The target was the heterocyst frequency control protein PatD, from unclassified Cyanobacteriota.

Target sequence: MLPPTHQKTYEKFKQSLVKLMEWQSEGQFSPKWGRDLSQLLLKAQTIFQFEVLVLDNEQLPPDLAYVLQSCETEIHKQLRLLLMDAHYLQSARHPETIHNRIELFRDRLSRLINDCHQLLQ

Starting minibinder sequence: SRSRAYRRALRRLGERLVEIIDNGSPDDVERVLRLAQAYDAYVEGRVDESAPDLERDAASELIDELREELSGS

Structure prediction before any mutation:
Amino acid sequence: MLPPTHQKTYEKFKQSLVKLMEWQSEGQFSPKWGRDLSQLLLKAQTIFQFEVLVLDNEQLPPDLAYVLQSCETEIHKQLRLLLMDAHYLQSARHPETIHNRIELFRDRLSRLINDCHQLLQ
Amino acid sequence: SRSRAYRRALRRLGERLVEIIDNGSPDDVERVLRLAQAYDAYVEGRVDESAPDLERDAASELIDELREELSGS
């Protein structure tokens, strides 16, 4: 059970990822598509770096603080990998490669959203 | 209480950066990107150390960098 500030912050972060999941669409790799992707990713990254990572865990029960620290570390790692997935997706030129990289990006994004959902239960 | 003020300053900075991402010019958004990349690289180097004084210094540097980049030219 998360404190109110933690819950609000992780919900905000999760919603930025959900927006990205809803927005990501196949096919059209226009310059606008690439800018929109990069902007939504930057928003998620910024929320994590400046709002999630600065949450105060010191007054929490030790077992909850440990779980949150472990989740923060895992989410940080997966978010960095998601940024790499997006880079490779945007550099892809062949339709089959684009399809495969969209699937990879989507799978990781789904994992991140689920991680947030589990914390918010 | 110094730790709480520091965390509040970082959170307020983050909320402002998100507002710029949502509403700012492309140039302002690119400045936020550079700042986030620099801070992420800094935090990655410190993730295993957990140093409160370093977090304070990092926040001060980021606030100053944001002020300079957004004000200026």

All structures and effects on binding described here came from computational prediction, not from laboratory measurement.

In the first round, with L17I in place, the binder was predicted to fall far short of the running best, then the starting design. In the binder's first helix, L17 had rested against target T46 and F50, whereas the variant could not be docked with confidence. Isoleucine branches closer to the backbone than leucine, so the site may have been sensitive to shape as well as hydrophobicity.

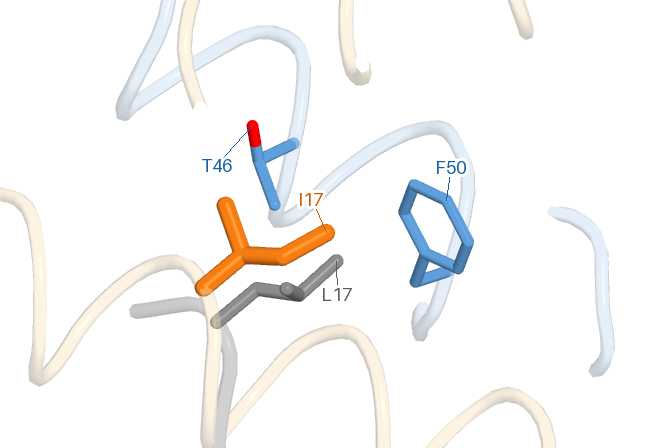
L17I beside target T46 and F50, with the old side chain in gray, the new one in orange and target residues in blue. Dashes in these pictures mark polar contacts in a single prediction; the discussion ignores those that don't recur across predictions.

D22W+V29W, in the second round, was predicted to be strongly unfavorable for binding. Binder D22 had formed a salt bridge with target K43, while V29, in the second helix, had grazed target L42. No reliable complex emerged. Losing the charge pair or introducing two bulky rings could each have been responsible.

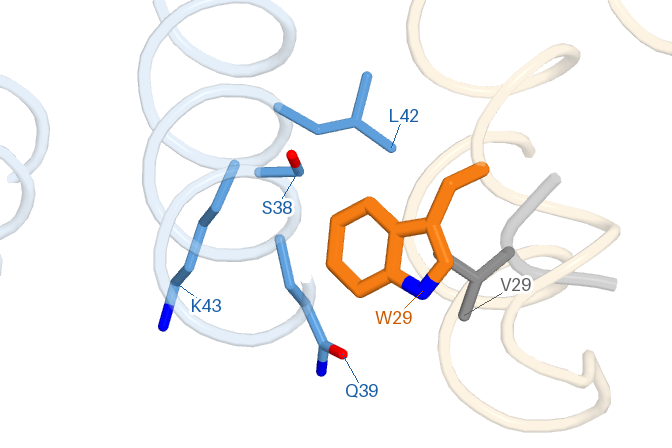
V29W laid onto the earlier design's pose, near target S38, Q39, L42 and K43.

The L10T+A36E variant of the third round was expected to bind much less tightly than the running best. Binder L10 had contacted target V54, and A36 had shared a backbone hydrogen bond with target Q49. Both substitutions put polar groups at nonpolar interface positions, a plausible cost, but the variant's placement was too uncertain to reveal new contacts.

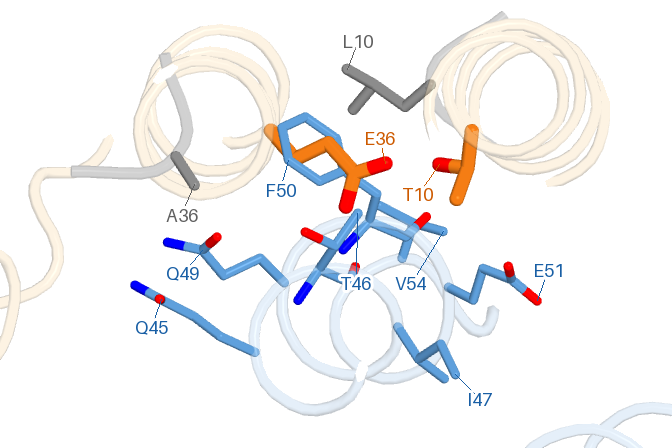
L10T+A36E laid onto the earlier design's pose, near target Q45, T46, Q49, F50 and V54.

With Y39Q in place, the fourth round's binder appeared in the model to underperform the running best. Like the tyrosine, the glutamine lay against target Q49 and F50. Binder D40 gained contact with Q49, but the R11 salt bridge to target E51 and the A36 hydrogen bond disappeared. An aromatic ring probably suited the F50 surface better than a flexible amide.

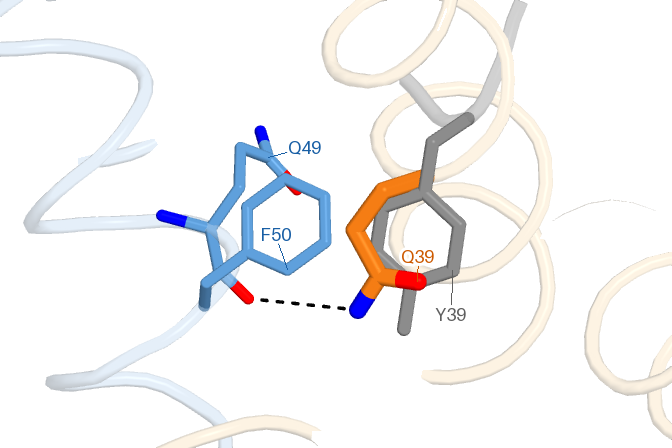
Y39Q beside target Q49 and F50.

V32Y+A36E, in the fifth round, was computed to be highly unfavorable. Binder V32 had sat against target L42, where tyrosine may have been too large, and the variant had no dependable pose. A36E had now featured in two large setbacks, although it was never tested alone.

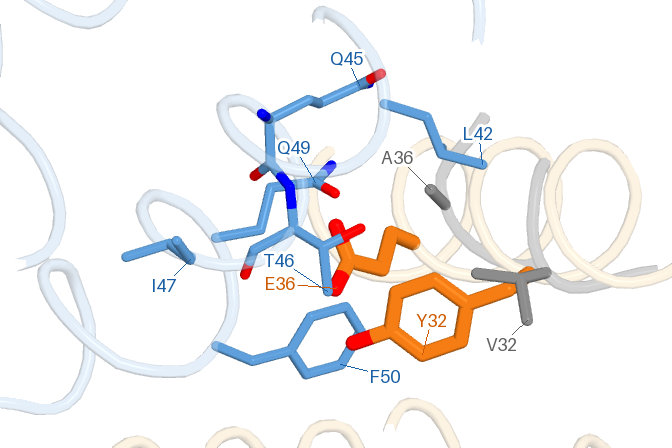
V32Y+A36E laid onto the earlier design's pose, near target L42, Q45, T46, Q49 and F50.

In the sixth round, the A36Y variant was expected to bind far more weakly than the running best. The tyrosine reached target L42, Q45 and F50, but the backbone hydrogen bond to Q49 was gone, and binder Y39 lost its contact with F50. The large ring seemed to gain contacts at the expense of an existing aromatic pairing.

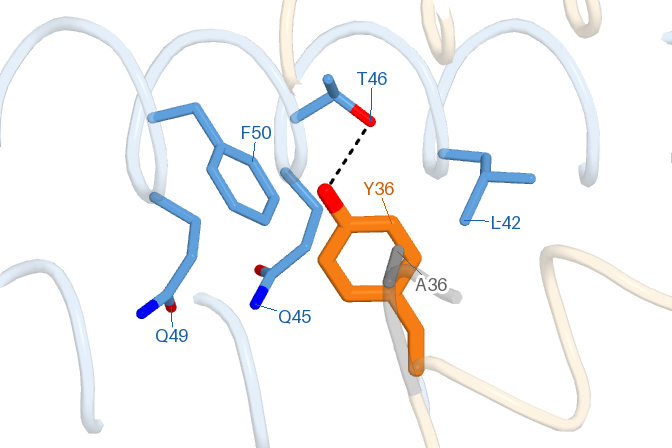
A36Y among target L42, Q45, T46, Q49 and F50.

With L33A in place, the seventh round's binder was predicted to outbind the running best, and replaced it. In the second helix, alanine retained leucine's contact with target L42, while binder D40 lost its salt bridge to target R80. These contacts did not explain the gain, though a smaller, helix-favoring residue may have eased the fit.

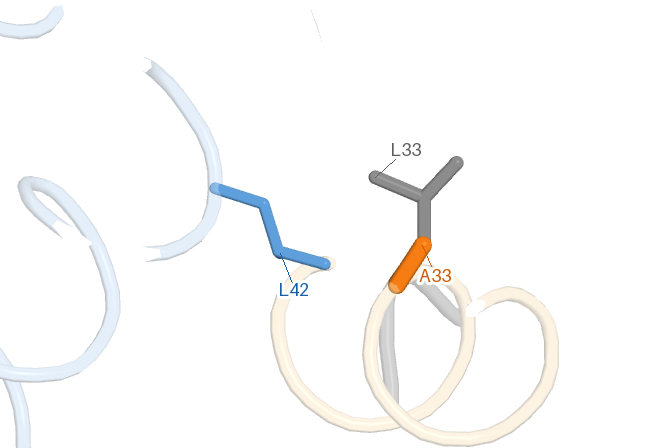
L33A beside target L42.

V32L, in the eighth round, was modelled as very unfavorable for binding. Valine had nestled against target L42, but the longer leucine only brushed it, and binder V29 came into contact with target Q39. Together with the earlier tyrosine variant, this suggested little room for growth at position 32.

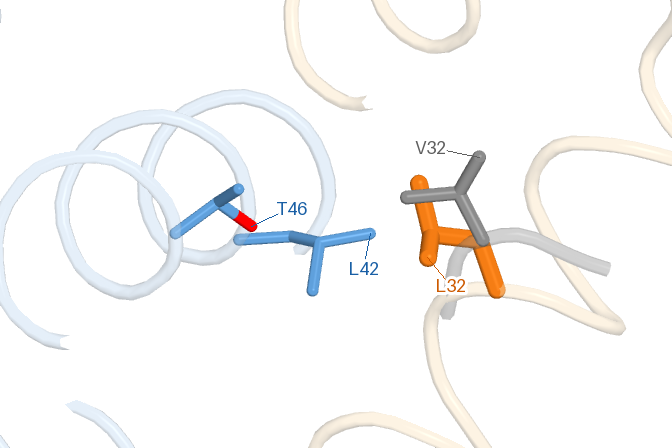
V32L near target L42 and T46.

The ninth round's L10V+D40L variant was expected to bind about as well as the running best, and was not kept. Valine preserved the contacts with target F50 and V54. Leucine at binder position 40 gave up the hydrogen bond to target H76 and only skirted Q45, Q49, H76 and R80. Binder R7 and A36 also lost hydrogen bonds, to the target V54 backbone and Q49 respectively. These polar links appeared dispensable, unless the valine offset their loss.

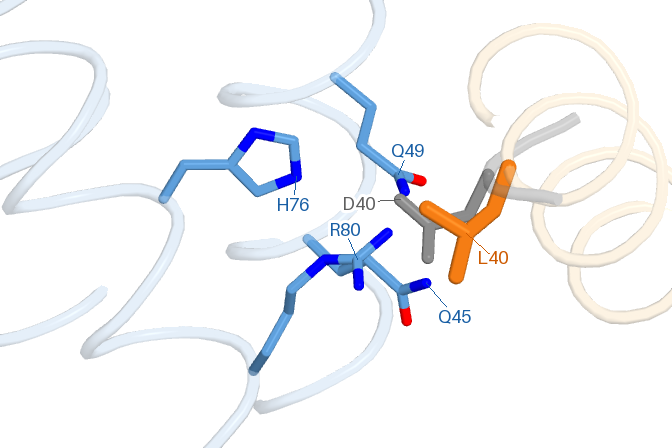
D40L near target Q45, Q49, H76 and R80.

With V18L+A36V in place, the tenth round's binder was predicted to surpass the running best, and both substitutions were carried forward alongside L33A. Leucine 18 kept the contacts with target K43 and T46 and extended to I47. Valine 36 exchanged the hydrogen bond to target Q49 for packing against L42 and Q45. Binder D40 met Q49 and recovered its salt bridge to R80, and binder E15 no longer lay near the similarly charged target E51, although binder R7 and R11 lost hydrogen bonds to target V54 and T9. Modest hydrophobic growth may have filled space without the crowding suspected for tyrosine 36, but neither substitution could be credited alone.

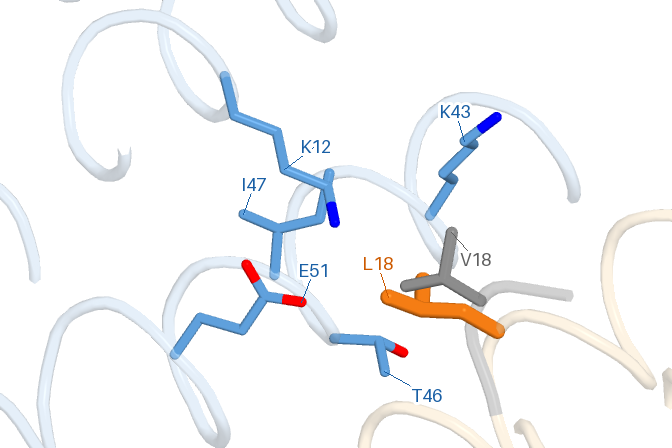
V18L near target K43, T46 and I47.

R7S+L17A, in the eleventh round, was predicted to be unfavorable. Binder R7 had lain against target V54 and D56, forming a salt bridge with the latter, whereas serine scarcely reached V54. Alanine 17 lost target F50 and kept only marginal contact with T46. Shortening both side chains presumably left too much of the target uncovered.

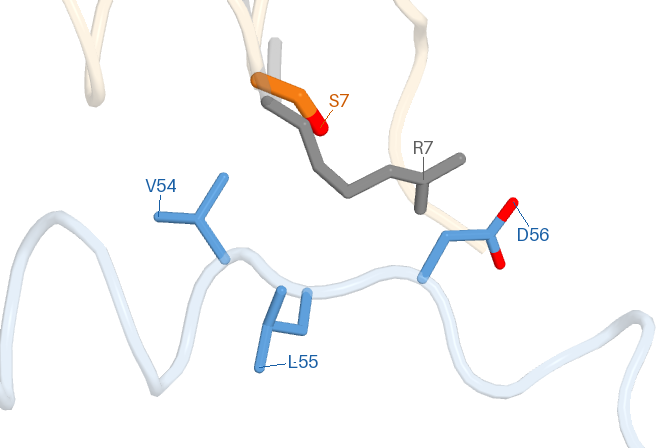
R7S near target V54, L55 and D56.

In the twelfth round, the G14Q variant was expected to bind much less tightly than the running best. Binder G14 had just touched target T46 and F50, and with glutamine the model found no convincing arrangement. The absence of a side chain probably let the first helix approach the target closely.

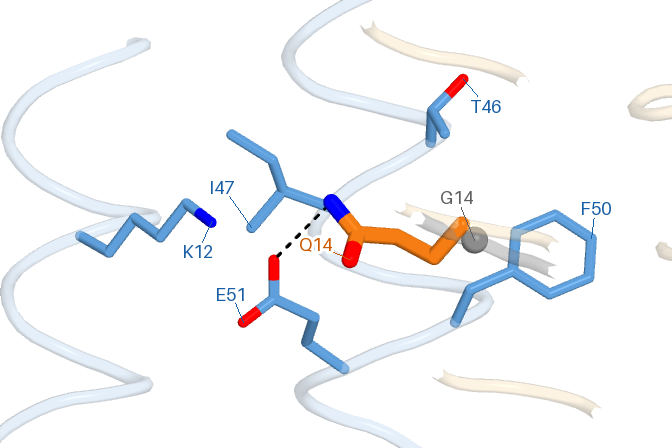
G14Q near target T46, I47, F50 and E51.

With R4Q in place, the thirteenth round's binder appeared in the prediction to match the running best, which was retained. Binder R4 had made no consistent target contact, and glutamine only fleetingly met target D56 and Q59. New hydrogen bonds from binder R7 to the backbone of target V54 and L55 brought no evident benefit.

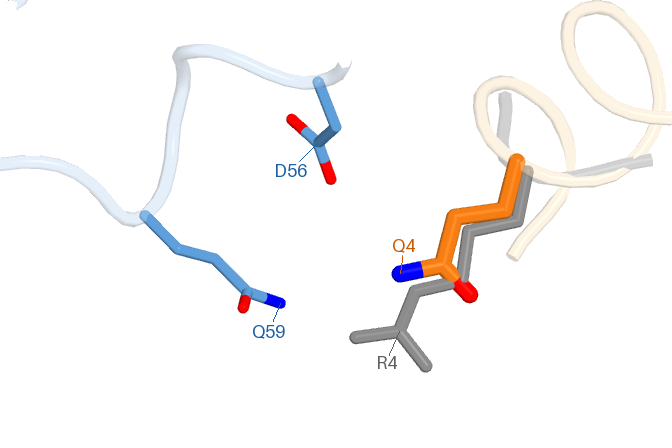
R4Q near target D56 and Q59.

A59I, in the fourteenth round, was computed to be neutral for binding and was not adopted. Neither residue at this position in the binder's third helix made lasting contact with the target, which likely explained the indifference.

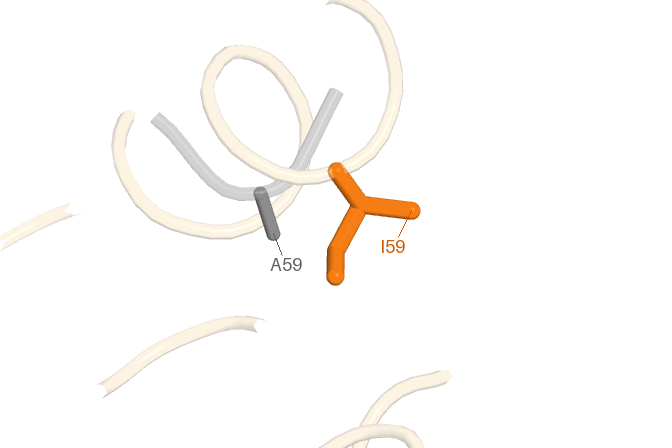
A59I, with no target residue close enough to be drawn.

The fifteenth round's R7K variant was expected to bind about as tightly as the running best, and was set aside. Lysine stayed against target V54 but lost the salt bridge to D56, which binder R4 took up. Neighboring positive charges thus seemed able to cover for one another at this acidic loop.

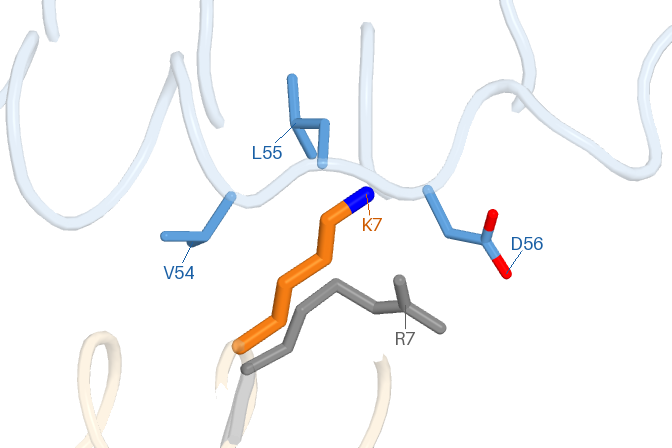
R7K near target V54, L55 and D56.

With V43I+E44V in place, the sixteenth round's binder was predicted to equal the running best, which again stood. Isoleucine 43 reached target L53, where valine had made no stable contact. Valine 44 stayed against target R80 without glutamate's salt bridge. Hydrogen bonds also formed between binder R7 and the target V54 backbone, and between the binder V36 backbone and target Q49. These gains may have balanced the lost charge pair.

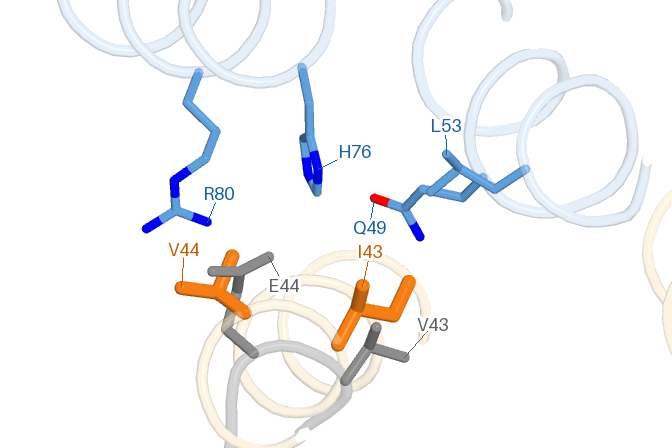
V43I+E44V near target Q49, L53, H76 and R80.

The best design overall was that of the tenth round, carrying V18L+L33A+A36V. It had a confidently modelled interface and was predicted to bind better than the starting design.

Final sequence: SRSRAYRRALRRLGERLLEIIDNGSPDDVERVARLVQAYDAYVEGRVDESAPDLERDAASELIDELREELSGS

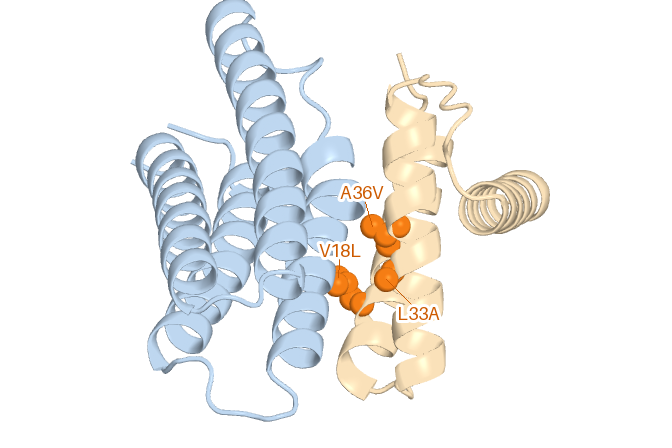
The final complex, with the target in pale blue, the binder in pale orange and side chains differing from the start as orange spheres.

Taken together, the predictions favored a closely fitted, largely nonpolar face against target L42, T46, I47, F50 and V54. In the binder's first helix, this meant aliphatic residues at 10, 13 and 21, leucine at 17 and glycine at 14. In the second, it meant compact V32 and A33 against target L42 and aromatic Y39 against F50, with leucine 18 and valine 36 favored as a pair. Around this core, binder R7, R11 and D22 complemented target D56, E51 and K43, while D40 and E44 faced R80, although the charge pairs at 7, 40 and 44 could each be lost without a net predicted cost in some variants. The predictions argued most clearly against isoleucine at 17, glutamine at 14 or 39, enlargement at 32 and tyrosine at 36. With less certainty, since these were tested only in pairs, they also disfavored glutamate at 36, tryptophans at 22 and 29, and shortening 7 and 17 together.